A tyrosine on one of the target's helices lay at the centre of the modelled binding site, with the second helix of an 82-residue minibinder resting against it. The target was an archaeal HTH cro/C1-type domain-containing protein. Nothing was measured experimentally: all structures and binding effects were computed.

Target sequence: MQMLCEKLAKFSIPAVRIAVSDTLYGNYKFSQETIASKLGVAQPAVYKYLRGKYSERVSMVTNFIKSNGIHEPIAKAIISGSDTLKVQEMIERLASSRKVSAYCNSLIKSGK

Starting binder sequence: NLSASEIKAEYERQAENLRALIERVKASNLSEEQKSELIEYLEDQIKDAENREDESPDVEFPIDNYPGAARYVEKQIEAAEQ

That tyrosine, Y47, met binder residues Y41, D44, Q45 and D48. A binder loop brought F61 against target Q32 and L50, while helix 3 reached target Q32, E33, Q43 and P44. Each round made one or more swaps in the reference, the best design so far, and was judged against it.

In round 1, there was reason to expect that Q45M strengthened binding, and it became the reference. Both glutamine and methionine at this helix 2 position lay against target Y47, and binder D44 now also leaned on target K53. Methionine's flexible, nonpolar side chain probably suited the aromatic ring better than a polar amide did.

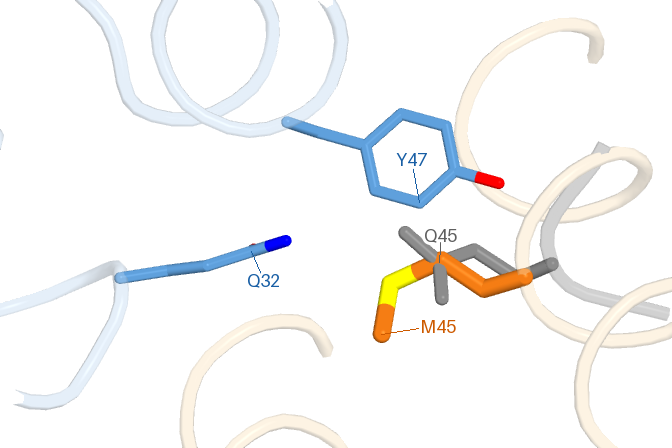
Q45M beside target Q32 and Y47, with the old side chain gray, the new one orange and target residues blue. Here and below, any dashes link polar atoms that lie close in one sampled model; the text counts only contacts that most of the models share.

Round 2 concerned D48K, whose predicted consequence was weaker binding. The helix 2 aspartate had hydrogen-bonded to target Y47 and formed a salt bridge with target R51. Lysine still touched R51 but placed positive charge beside positive charge, likely turning attraction into repulsion. D48 stayed.

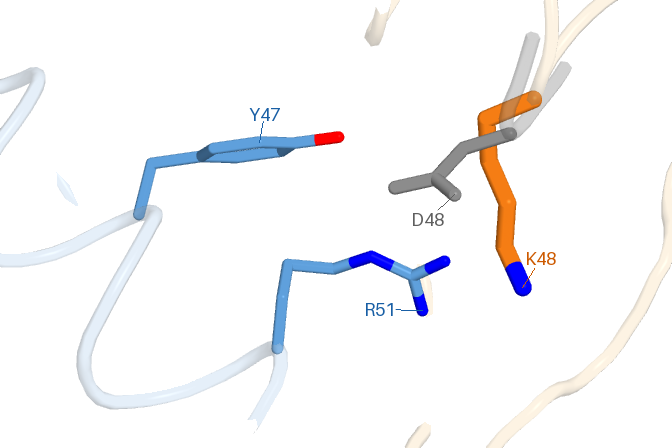
D48K with target Y47 and R51.

Under P62S, in round 3, predicted binding improved, and the swap was kept. The loop proline had rested on target Y25, which serine only grazed, and binder D44 stopped packing against target K53. These contacts did not explain the gain, although removing proline's ring may have let the loop settle more comfortably.

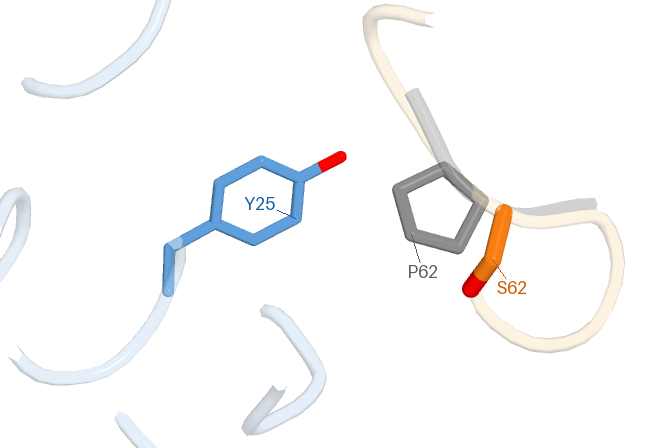
P62S next to target Y25.

Round 4 gave reason to expect stronger binding from D64E, which joined the reference. Aspartate at this helix 3 position had made no lasting contact, whereas glutamate, one methylene longer, just reached target S31. The added reach may have helped, but so faint a contact was a thin explanation.

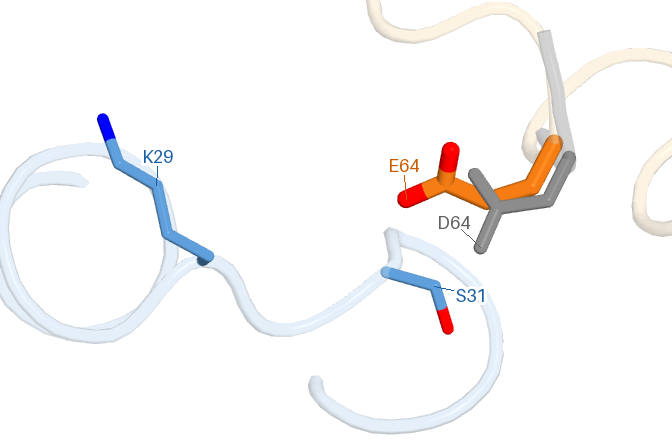
D64E near target K29 and S31.

The swaps of round 5 were D44G/N65D, and together they improved computed binding. In helix 2, glycine kept the backbone hydrogen bond to target Y47 but gave up packing there and a salt bridge to target K53, which paired with binder E40 instead. In helix 3, D65 retained asparagine's hydrogen bonds to target Y25 and the Q32 backbone, adding one to the Q32 side chain and packing against Y25. Binder E64 also settled onto target S31. The richer polar network plausibly helped, though neither swap was tested alone. Both were carried forward.

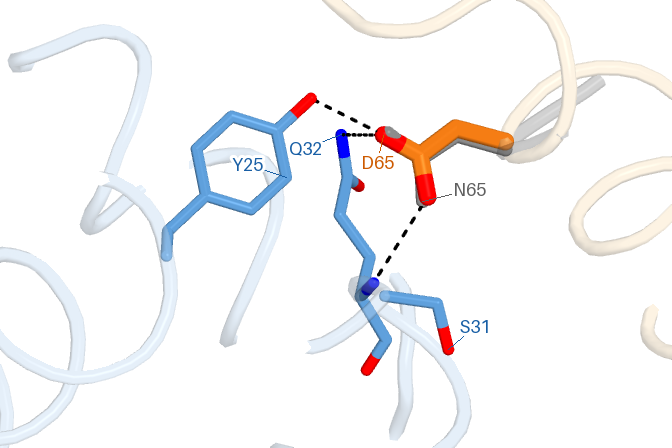
N65D among target Y25, S31 and Q32.

Under Y72R, in round 6, predicted binding was severely impaired. The helix 3 tyrosine had covered target Q43 and P44. The variant could not be placed reliably, so its contacts were unknown, but a flexible, charged side chain was presumably a poor substitute for a flat ring. Y72 was retained.

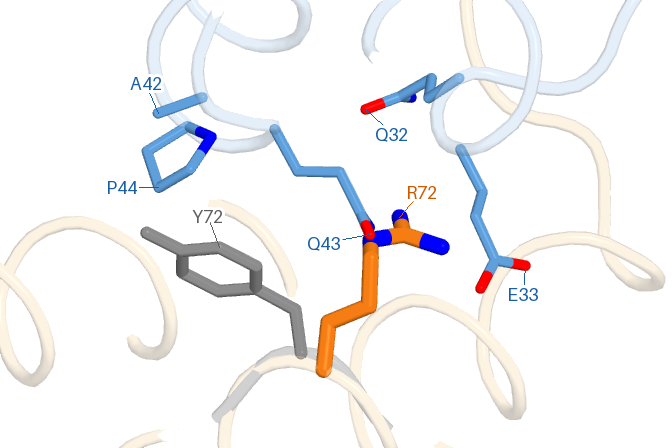
Y72R overlaid on the earlier pose, with target Q32, E33, A42, Q43 and P44.

In round 7, Y41H was expected to weaken binding greatly, and it was discarded. This helix 2 tyrosine had spanned target P44 and Y47. With histidine, no trustworthy arrangement of the complex emerged. Its smaller, more polar ring may have been unable to cover the same surface.

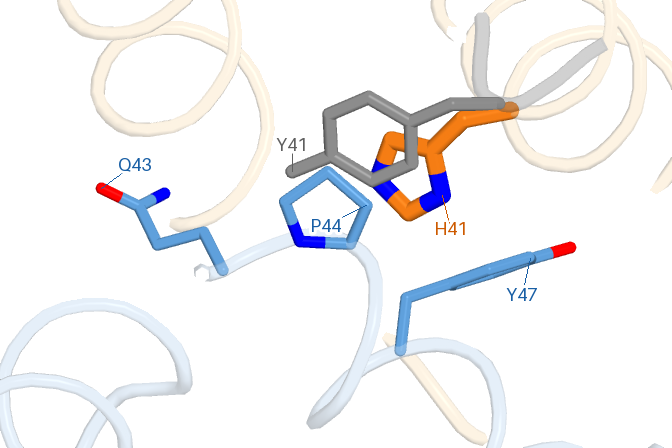
Y41H overlaid on the earlier pose, with target Q43, P44 and Y47.

Round 8 brought F61Y/R71K, and modelled binding worsened. In the loop, tyrosine kept phenylalanine's contacts with target Y25, Y47, L50 and R51 and added hydrogen bonds to the L50 and R51 backbone. In helix 3, lysine preserved arginine's salt bridge to target E33. However, binder V59 and E64 lost their packing against target R51 and S31, respectively. Those losses may have outweighed the new bonds, but neither swap could be singled out, and both were dropped.

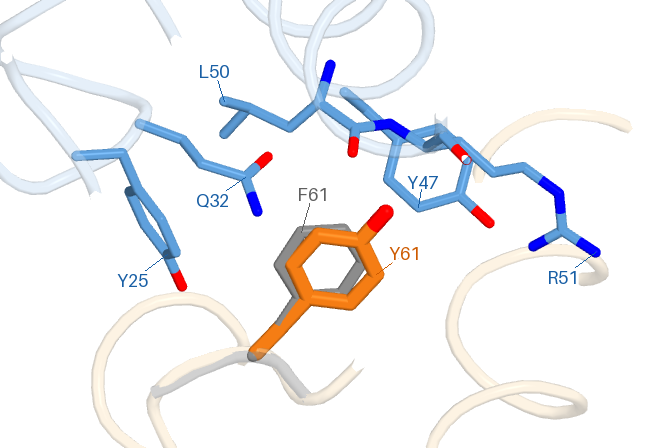
F61Y with target Y25, Q32, Y47, L50 and R51.

Under F61W, in round 9, predicted binding was preserved. The larger ring kept phenylalanine's partners and extended to target Q32. Binder Y41 gained a hydrogen bond to target Q43, while binder D65 lost one to Q32. The site apparently accommodated extra bulk without rewarding it, and F61 remained.

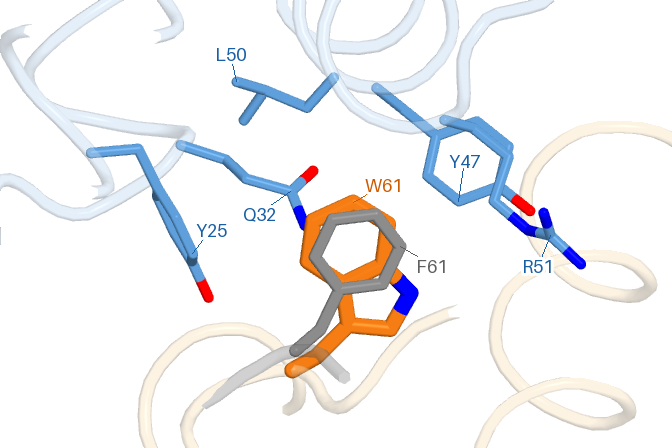
F61W with target Y25, Q32, Y47, L50 and R51.

In round 10, there was reason to expect that F61R made binding neither stronger nor weaker. Arginine left target Y47, L50 and R51 to lie along Y25, K29, F30 and S31, hydrogen-bonding to Y25 and the backbone of Y25 and F30. Other contacts rearranged, and the bridge from binder E40 to target K53 disappeared. New polar interactions seemed to offset the losses, leaving the reference unchanged.

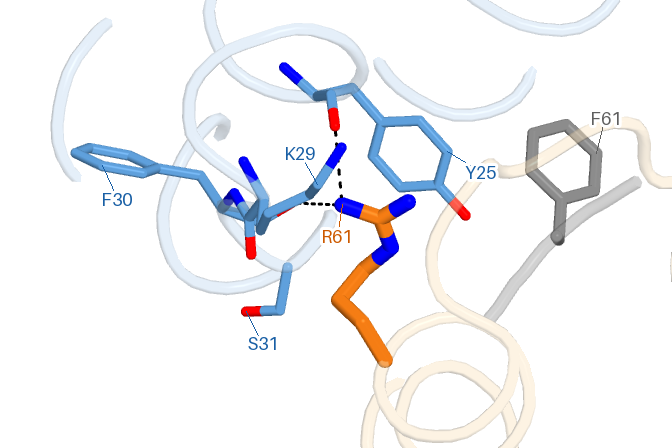
F61R with target Y25, K29, F30 and S31, the old binder superimposed on the new pose.

The swap in round 11 was G68K, and its computed effect was weaker binding. Lysine kept this helix 3 position's backbone hydrogen bond to target Q43, touched target S31 and formed a salt bridge with target E33. Yet binder E64 came off S31, binder V59 changed its contacts, and binder E40 lost its bridge. Fitting a long side chain here may have disturbed more than it added, so glycine stayed.

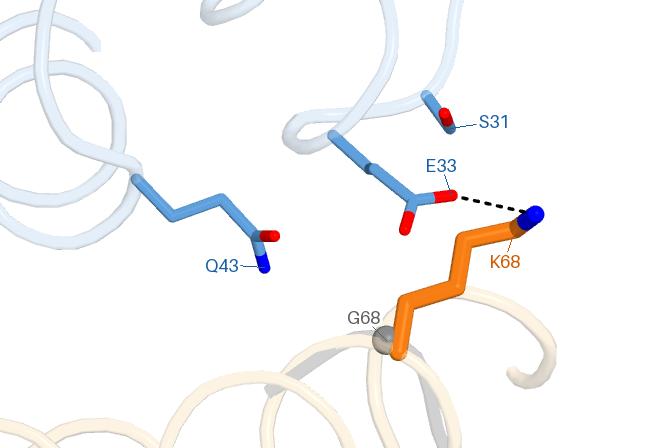
G68K beside target S31, E33 and Q43.

Under D65V, in round 12, modelled binding was greatly impaired. The aspartate's hydrogen bonds to target Y25 and Q32 vanished, and valine scarcely reached Q32. Binder S62 also lost its backbone bond to Y25. Valine's side chain cannot hydrogen-bond, as both asparagine and aspartate had done here, which probably explained the fall. D65 was kept.

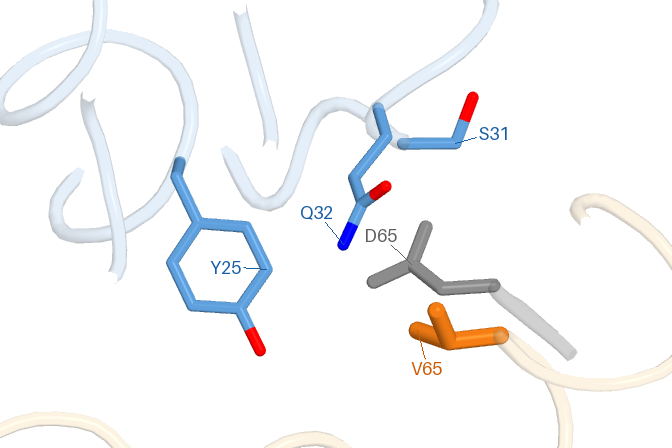
D65V among target Y25, S31 and Q32.

Round 13 gave reason to expect far weaker binding from E40K/E64I, and the pair was rejected. Lysine in helix 2 lost the bridge to target K53 and found no stable partner. The binder shifted, with I64 meeting target Y47 instead of S31, while binder G44 and F61 lost their contacts with Y47. Charge reversal, the new hydrophobic side chain or both could have driven the move.

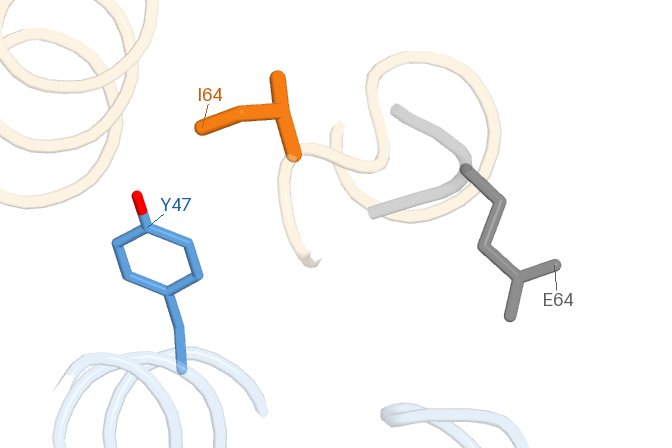
E64I with target Y47, the old binder superimposed on the new pose.

Round 14 concerned Y72L, under which computed binding worsened sharply. Leucine lay against target A9 instead of Q43 and P44, and in the altered pose binder G44 and D48 lost their hydrogen bonds to target Y47. Hydrophobicity alone therefore seemed insufficient to replace the ring, and the reference stood.

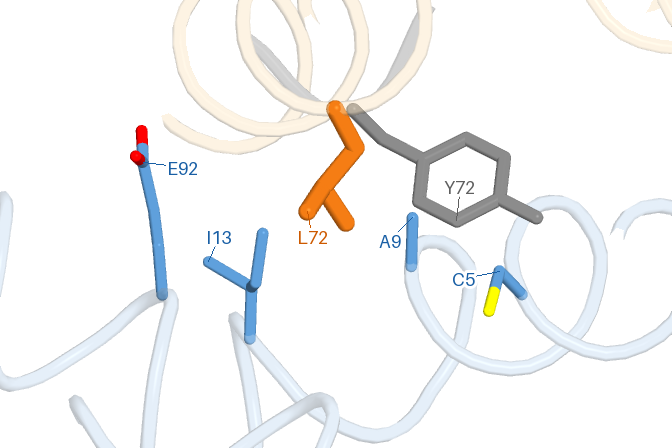
Y72L with target C5, A9, I13 and E92, the old binder superimposed on the new pose.

Under A69L, in round 15, predicted binding was essentially preserved. Both side chains at this helix 3 position merely brushed target Q43. Elsewhere, binder E37 gained contact with target P44 and a salt bridge to target K48, while binder G44 and D48 lost hydrogen bonds to target Y47. The changes may have cancelled out, and alanine stayed.

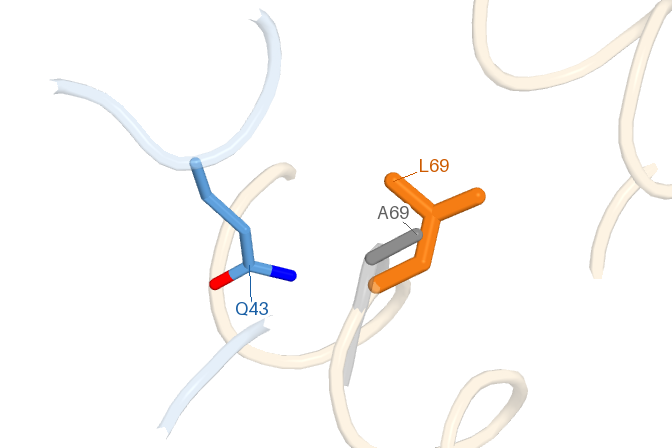
A69L next to target Q43.

In round 16, G44P was expected to weaken binding and was set aside. The binder's new proline touched target Y47, but the hydrogen bonds to Y47 from the position 44 backbone and binder D48 were gone. Unlike glycine and the original aspartate, proline lacks a backbone NH, and it may have distorted helix 2.

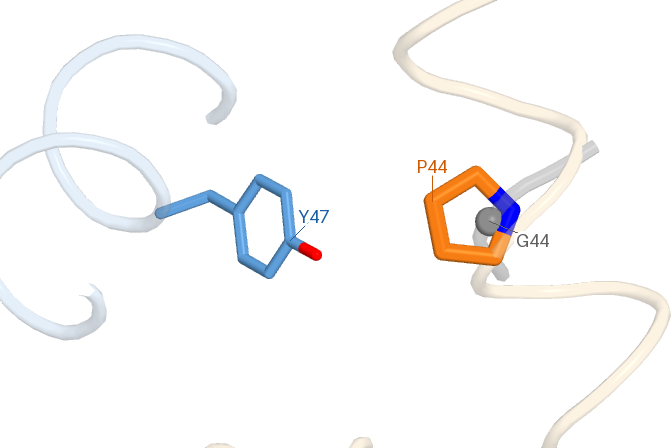
G44P with target Y47, the old binder superimposed on the new pose.

Round 17 introduced Y72F, and predicted binding held. Phenylalanine covered target Q43 and P44 as tyrosine had and also touched A42, although binder E40 lost its salt bridge. Set beside the arginine and leucine results, this suggested that the aromatic ring mattered and the hydroxyl was dispensable. With no gain, Y72 remained.

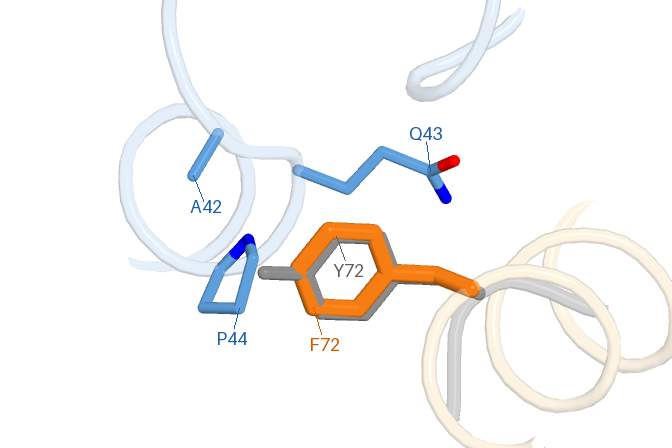
Y72F beside target A42, Q43 and P44.

Under D58W, in round 18, computed binding was about the same, and the swap was not adopted. Tryptophan in the loop still lay against target R51, but aspartate's salt bridge was lost, as was binder V59's contact with R51. An aromatic ring can interact favorably with arginine, which may have compensated.

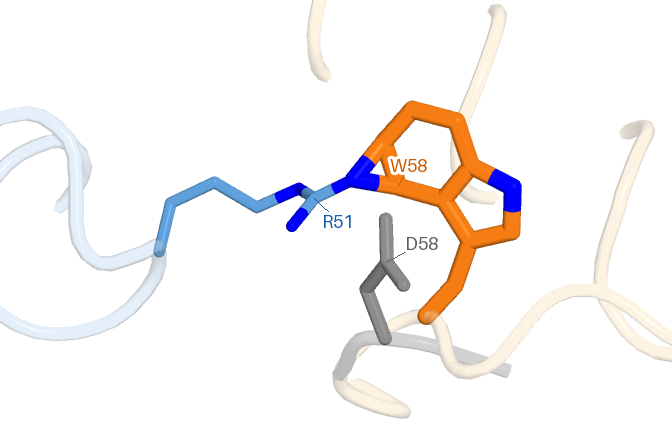
D58W next to target R51.

The best design overall was the reference established in round 5, Q45M/P62S/D64E/D44G/N65D. It was predicted to bind far better than the start, with a confidently modelled interface.

Final binder sequence: NLSASEIKAEYERQAENLRALIERVKASNLSEEQKSELIEYLEGMIKDAENREDESPDVEFSIEDYPGAARYVEKQIEAAEQ

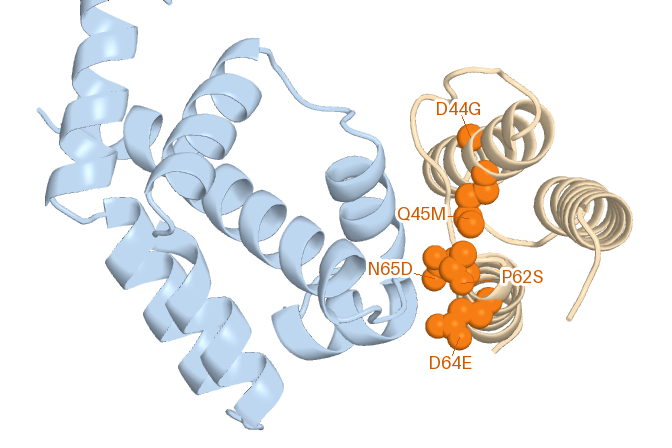
The final complex, with the target pale blue, the binder pale orange and side chains that differ from the start as orange spheres.

Taken together, the predictions favored aromatic rings around target P44: tyrosine at binder position 41 and tyrosine or phenylalanine at 72. Against target Y47 they favored methionine at binder position 45 and aspartate at 48, which also paired with target R51. Target Y25 and Q32 called for a hydrogen-bonding side chain at binder position 65, with aspartate doing best alongside glycine at 44. Elsewhere in the binder, S62, E64 and G68 were preferred, and E40 and R71 complemented the charges of target K53 and E33. Binder positions 58, 61 and 69 tolerated the single swaps tried.

The predictions argued against lysine at binder positions 48 or 68, proline at 44 and the F61Y/R71K pair. They argued most strongly against histidine at 41, valine at 65, the E40K/E64I pair and loss of the aromatic ring at 72.